A proline sits in a loop of the bacterial large ribosomal subunit protein bL21, beside strands bearing valine, leucine and methionine. This surface is the target for a series of nanobody variants. Target and binder are modeled together, so every structure and binding outcome here is a prediction, not a measurement.

Target sequence: MTDKEKVKDAYAVVLTGGKQYMVKENDTVEVELLGAEAGEKIELDSVLALSDGKNLQVGNPVIKDAKVSCTVVDNIKGKKVINFKKKRRKGYKRKMGHRQNLTVLQVNSIK

Starting binder: EVQLVESGGRLVRTGGSLRLSCAASGFIDSILLMGWFRQAPGKEREVVAAILPDFDEAWHADSVKGRFTISRDNAKNTVYLQMNSLKPEDTAVYYCAAFTYDPSSGKVYAYWGQGTQVTVSS

Structure prediction before any mutation:
């Protein structure tokens, strides 16, 4: 038997903060900052595509009434962009770059 | 503005093969999805296959898995649908679609071709 018996989980393609994310139930995803507080429940409603593992539903261009329910886990500063000046510090870095601000979401359900 | 031009639809026999192409022209800043949809007489339009370039992901409807393959030529903004082992139930108008994101407006726009007829005879 092929791997098709391991049914792929349902997923959604959502747009938030100008970026696309492919998400599944119970995923933790890091997205562009949403301005929401940790513990807050939110819904992402710019859903471009939904899959139930067998069929793909695609919006025109978004799917009306499709939503991805999430809980905000945290707001973090993510990847650093390091602009190295010619300066060496052993052990600890202070840097002049910037961090992308991110919101960590727990995906609760996809409808 | 984006224009989509499909080509390749024609009459073929059951078991035959056909390749559709869809060329996108105009100004495209960001393509979120390109795909093929079809509409048979008296039925609703359904997705046949799609490519999500940002995820390097191709998806095919169960009814066409193993028979149809979507592919994309990144250099030309062209998608193809290779259709093998054609059946009479594949008879439909096939539409190409592209969904694009415009960062200046913050909106997603859908662009559709005019459709190309595929007819599969018994």
């Amino acid at each position: 038997m092929t791997d098709k018996e391991k049914v792929k989980d349902a997923y959604a393609v959502v747009l938030t903060g100008g970026k696309q994310y492919m998400v599944k139930e119970n995923d933790t995803v890091e997205v562009e900052l949403l301005g929401a507080e940790a513990g807050e429940k939110i819904e992402l409603d710019s859903v471009l595509a939904l899959s139930d593992g067998k069929n793909l539903q695609v919006g025109n261009p978004v799917i009306k009434d499709a939503k991805v329910s999430c809980t905000v886990v945290d707001n973090i500063k993510g990847k650093k962009v390091i602009n190295f000046k010619k300066k060496r510090r052993k052990g600890y870095k202070r840097k002049m770059g910037h961090r992308q601000n991110l919101t960590v979401l727990q995906v609760n359900s996809i409808k | 503005e984006v224009q989509l031009v499909e080509s390749g639809g024609r009459l073929v026999r059951t078991g035959g093969s056909l390749r559709l192409s869809c060329a996108a022209s105009g100004f495209i800043d960001s393509i979120l999805l390109m795909g093929w949809f079809r509409q048979a007489p008296g039925k609703e339009r359904e997705v046949v296959a799609a490519i999500l370039p940002d995820f390097d992901e191709a998806w095919h409807a169960d009814s066409v898995k193993g028979r149809f393959t979507i592919s994309r030529d990144n250099a030309k903004n062209t998608v193809y649908l290779q259709m093998n082992s054609l059946k009479p139930e594949d008879t439909a108008v096939y539409y190409c679609a592209a969904f694009t994101y415009d960062p200046s407006s913050g909106k997603v726009y859908a662009y559709w071709g005019q459709g190309t007829q595929v007819t599969v005879s018994s």

Residues are numbered sequentially along each chain, not by an antibody scheme. Each mutant is compared with the baseline, the best design so far, and an edit is carried forward only if it improves on that design.

Q: What does Phe55Leu, in the binder's CDR2 loop, do to the starting design?

A: The mutant is predicted to bind more weakly. Phe55 lies against target Val13, Gln20, Tyr21 and Met22, whereas the leucine version cannot be placed reliably on the target. In this design, the interface may depend on the ring's broad surface.

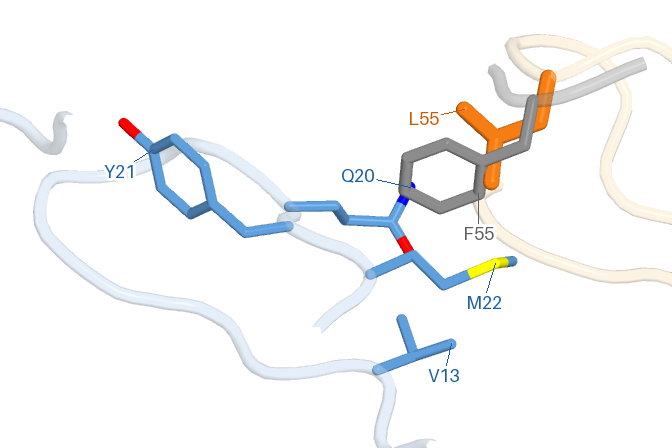
Phe55Leu laid onto the earlier design's pose, with the old side chain gray, the new one orange, and target Val13, Gln20, Tyr21 and Met22 blue. In every panel, a dashed line is a polar contact in that particular model; the discussion ignores those that don't recur across predictions.

Q: How does Val108Phe, in CDR3, fare?

A: It is predicted to destabilize the complex. Valine nestles against target Leu48 and Pro61, and with phenylalanine the binding arrangement becomes uncertain. The ring may be too bulky for that space.

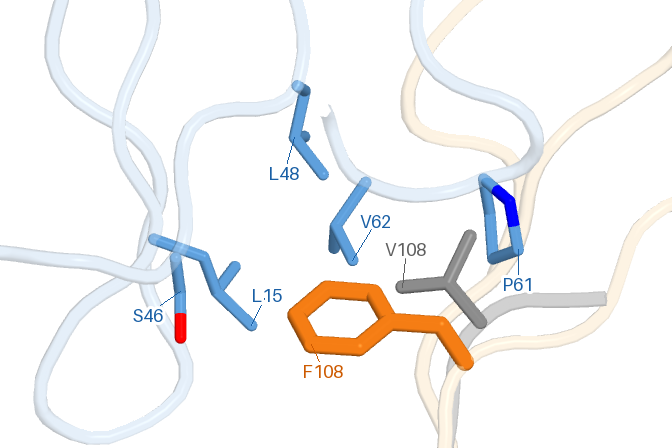
Val108Phe with target Leu15, Ser46, Leu48, Pro61 and Val62.

Q: What follows from Lys replacing a CDR1 leucine in Leu32Lys?

A: This mutant is expected to be a weaker binder. Leu32 touches target Gln20 and Leu48, but no dependable complex emerges with lysine. Burying a charge beside the target's leucine is probably costly.

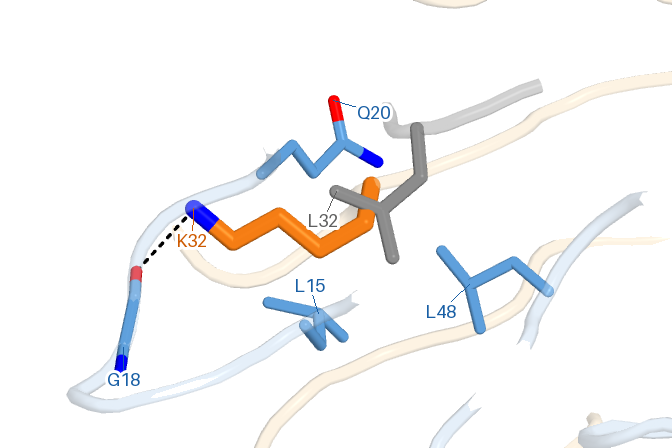
Leu32Lys with target Leu15, Gly18, Gln20 and Leu48.

Q: What about Leu33Phe, one step along CDR1?

A: The edit is predicted to be harmful. Leu33 rests on target Val58, while the mutant has no clear placement. Both side chains are hydrophobic, so size or shape is the likelier problem.

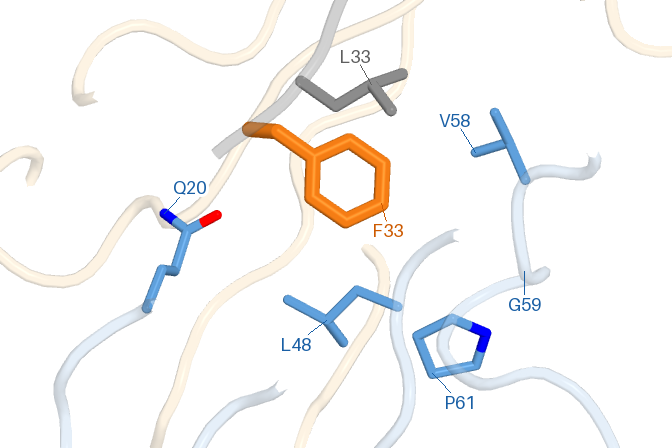
Leu33Phe with target Gln20, Leu48, Val58, Gly59 and Pro61.

Q: How does Leu32Ile, in CDR1, compare with the baseline?

A: It is predicted to bind worse. Leucine's fit against target Gln20 and Leu48 gives way to an uncertain complex. Isoleucine is equal in size but branches nearer the backbone, which suggests that shape matters here alongside hydrophobicity.

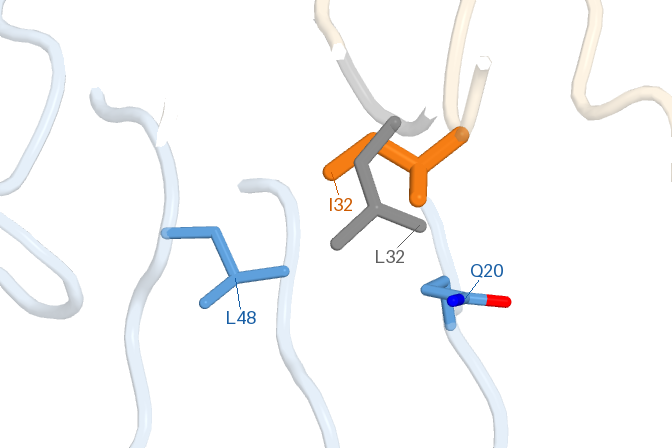
Leu32Ile with target Gln20 and Leu48.

Q: What is the effect of Phe55Gln, in CDR2?

A: Weaker binding is predicted. A polar amide replaces the ring that covers target Val13, Gln20, Tyr21 and Met22, and the binder's position becomes doubtful. Glutamine is plausibly a poor match for this largely nonpolar patch.

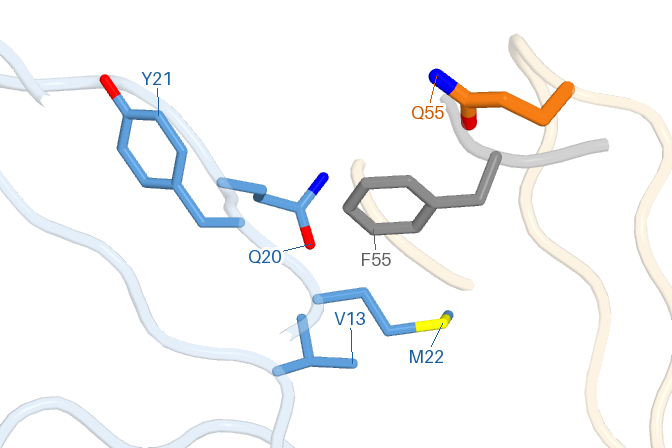
Phe55Gln laid onto the earlier design's pose, with target Val13, Gln20, Tyr21 and Met22.

Q: What happens with Val108Thr, in CDR3?

A: The edit is predicted to destabilize the complex. Threonine has nearly valine's shape, yet yields no trustworthy arrangement. It swaps a methyl for a hydroxyl, which probably suits the hydrocarbon side chains of target Leu48 and Pro61 less well.

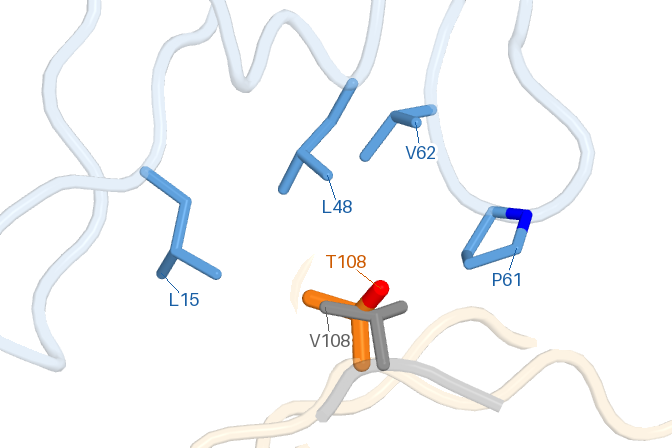
Val108Thr with target Leu15, Leu48, Pro61 and Val62.

Q: How does Phe99Asn, also in CDR3, fare?

A: The mutant is predicted to bind more tightly and becomes the baseline. Phenylalanine lies along target Val58, Gly59, Asn60 and Pro61. Asparagine still touches Pro61 and forms hydrogen bonds to the backbone of Gly59 and Pro61. Loops often leave backbone groups free, and pairing with them seems worth more here than covering them with a ring.

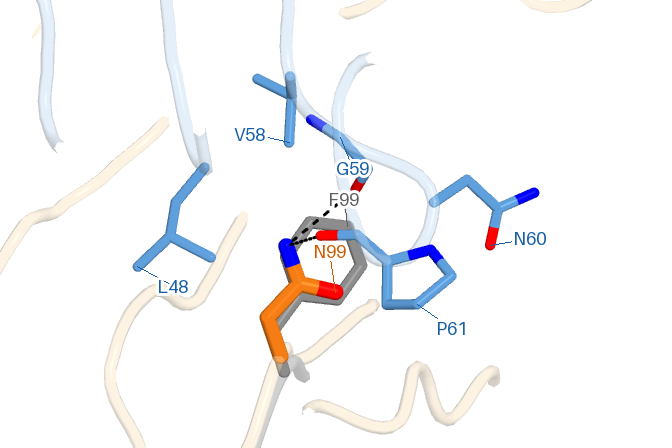
Phe99Asn with target Leu48, Val58, Gly59, Asn60 and Pro61.

Q: What does the CDR3 edit Ala110Asp do?

A: It is predicted to be harmful. Alanine sits against target Asn60 and Pro61, whereas aspartate makes no consistent contact and the binder adopts a different pose. A larger, charged group may not be accommodated so close to the loop.

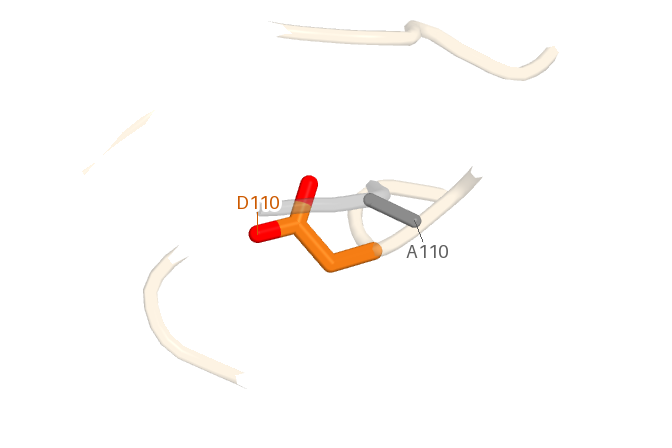
Ala110Asp with the old binder laid onto the new pose and no target residue near enough to draw.

Q: How does Tyr101Trp, in CDR3, compare with the baseline?

A: This mutant is predicted to bind far worse. Tyrosine leans on target Leu15 and Gly18, but tryptophan leaves the complex poorly defined. Its wider double ring may not fit, although the contacts alone do not explain so large a loss.

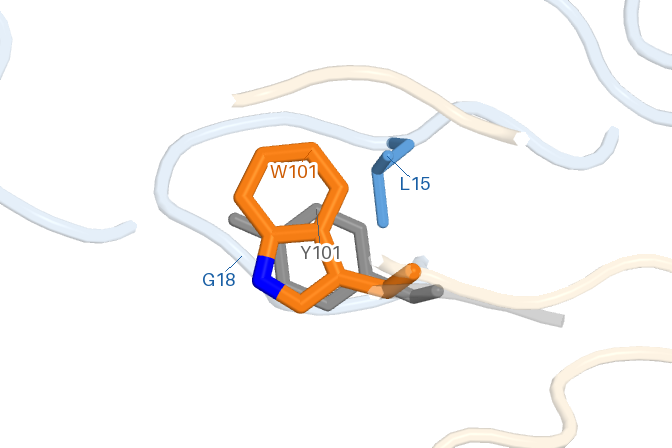
Tyr101Trp with target Leu15 and Gly18.

Q: What happens with Leu52Phe, in CDR2?

A: The edit is predicted to stabilize the complex, and it joins Asn99 in the baseline. Leucine reaches only target Val13, while phenylalanine also meets Ala49 and Leu56. The ring appears to fill hydrophobic space that leucine leaves empty.

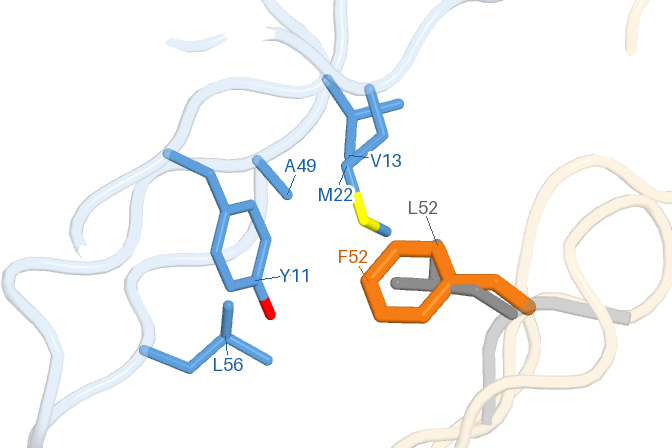
Leu52Phe with target Tyr11, Val13, Met22, Ala49 and Leu56.

Q: What does the CDR2 edit Phe55Leu do to this baseline?

A: Here the mutant is expected to be a stronger binder, and the edit is kept. Leucine retains target Val13, Gln20 and Met22 but gives up Tyr21, and binder Asp54 loses its hydrogen bond to Gln20. These losses do not explain the gain. The same edit is predicted to harm the starting design, so context matters: nearby Phe52 may favor a smaller neighbor, though its influence cannot be separated from that of Asn99.

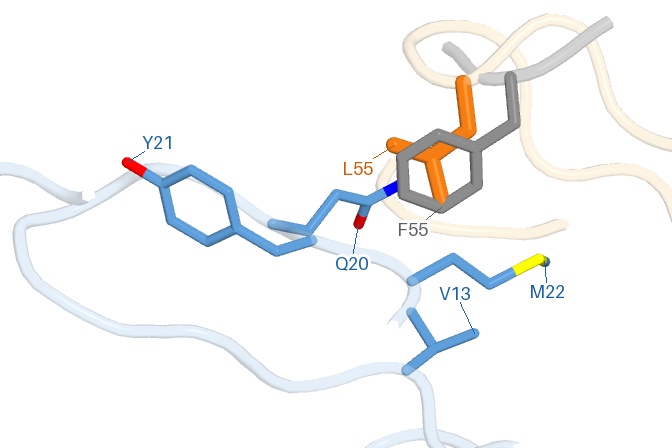
Phe55Leu with target Val13, Gln20, Tyr21 and Met22.

Q: What is the effect of Tyr101Ala, in CDR3?

A: The mutant is predicted to bind more weakly. Alanine has no lasting contact to replace tyrosine's with target Leu15 and Gly18, presumably because it is too short. Binder Leu55 picks up target Tyr21, which evidently does not compensate.

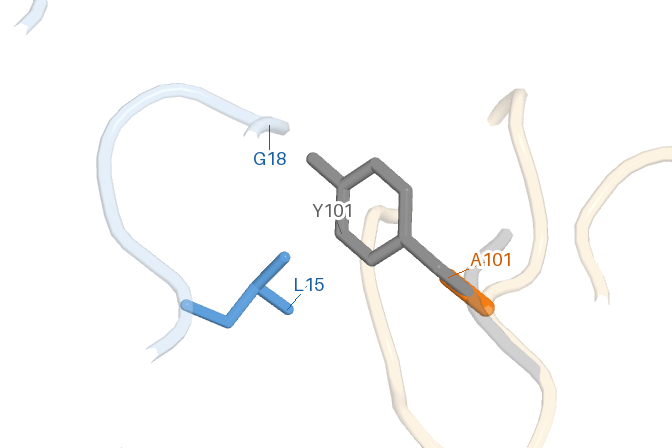
Tyr101Ala with target Leu15 and Gly18.

Q: How does Leu55Met, in CDR2, fare?

A: It is predicted to bind worse, so leucine stays. Methionine keeps target Val13, Gln20 and Met22 and adds Tyr21, while binder Asp54 touches Gln20 and regains its hydrogen bond there. The added contacts do not account for the result, though holding a flexible methionine in place may carry a cost.

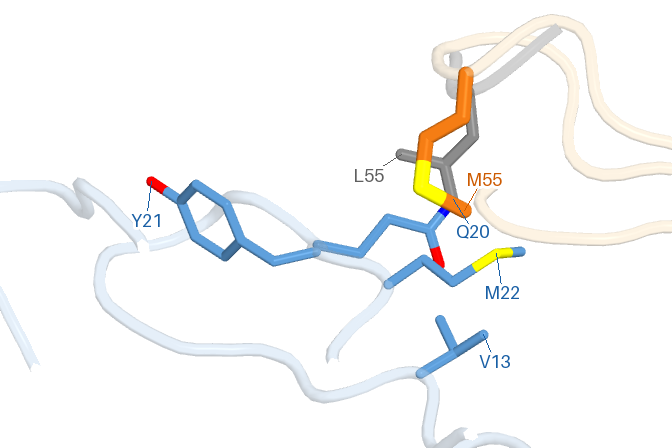
Leu55Met with target Val13, Gln20, Tyr21 and Met22.

Q: What about Glu57Phe, further along CDR2?

A: The edit is predicted to be helpful and enters the baseline. Glutamate touches target Met22, while phenylalanine contacts both Met22 and Tyr11, with binder Leu55 letting go of Met22. An aromatic ring probably suits methionine and tyrosine better than a carboxylate, which prefers water.

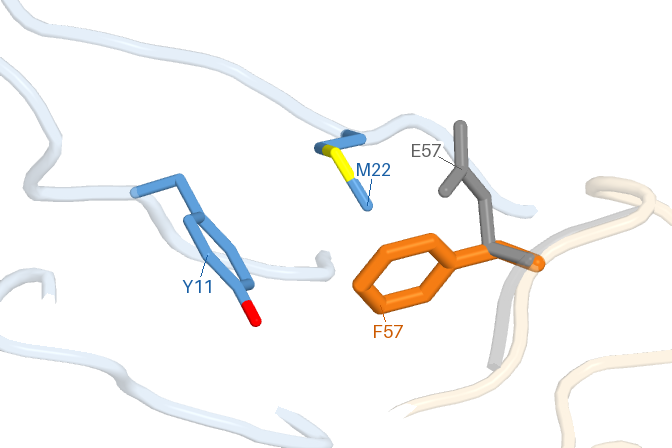
Glu57Phe with target Tyr11 and Met22.

Q: What does Trp59Leu, in CDR2, do?

A: It is predicted to destabilize the complex, so tryptophan stays. Trp59 covers target Asn55 and Leu56, while leucine keeps Leu56 and trades Asn55 for Tyr11. In the binder's framework, Val47 gains contact with target Leu56 and Val58, and Asp62 parts from target Lys54. The large ring may be needed to hold the loop around target Lys54 and Asn55.

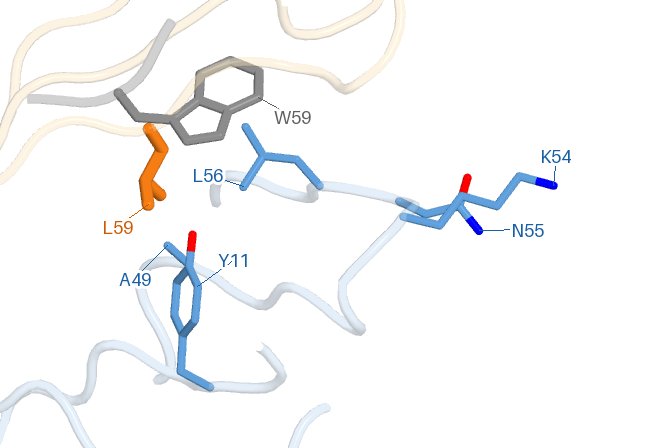
Trp59Leu with target Tyr11, Ala49, Lys54, Asn55 and Leu56.

The best design overall carries Leu52Phe, Phe55Leu, Glu57Phe and Phe99Asn. It is predicted to bind far better than the start, and its interface is modeled with confidence.

Final binder: EVQLVESGGRLVRTGGSLRLSCAASGFIDSILLMGWFRQAPGKEREVVAAIFPDLDFAWHADSVKGRFTISRDNAKNTVYLQMNSLKPEDTAVYYCAANTYDPSSGKVYAYWGQGTQVTVSS

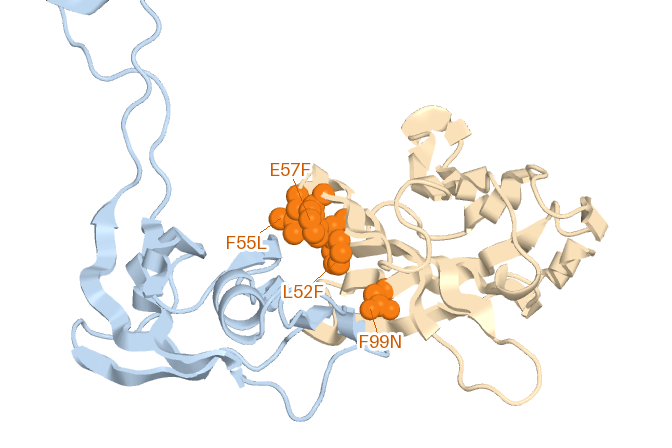
The whole final complex, with the target pale blue, the binder pale orange, and side chains that differ from the start as orange spheres.

Against this target, the predictions favor fitted hydrophobic side chains over the strands and polar partners for the proline loop. In CDR2, that means aromatic rings at binder positions 52, 57 and 59: Phe52 on target Val13 and Ala49, Phe57 on target Tyr11 and Met22, and Trp59 on target Asn55 and Leu56. Binder position 55 prefers a nonpolar residue, with leucine ahead of phenylalanine and methionine once Phe52 and Asn99 are present.

At the loop, the predictions favor binder Asn99 bonding to the backbone of target Gly59 and Pro61, with a small Ala110 alongside. Elsewhere they favor keeping binder Leu32 against target Leu15, Gln20 and Leu48, Leu33 against Val58, Val108 against Leu48, Pro61 and Val62, and Tyr101 against Leu15 and Gly18. Framework Phe37, Asp62 and Trp112 also meet the target, though no mutant tests them.

The changes to avoid in the binder are charge at 32 or 110, altered branching at 32, polar groups at 55 or 108, extra bulk at 33, 101 or 108, and loss of the ring at 59 or 101.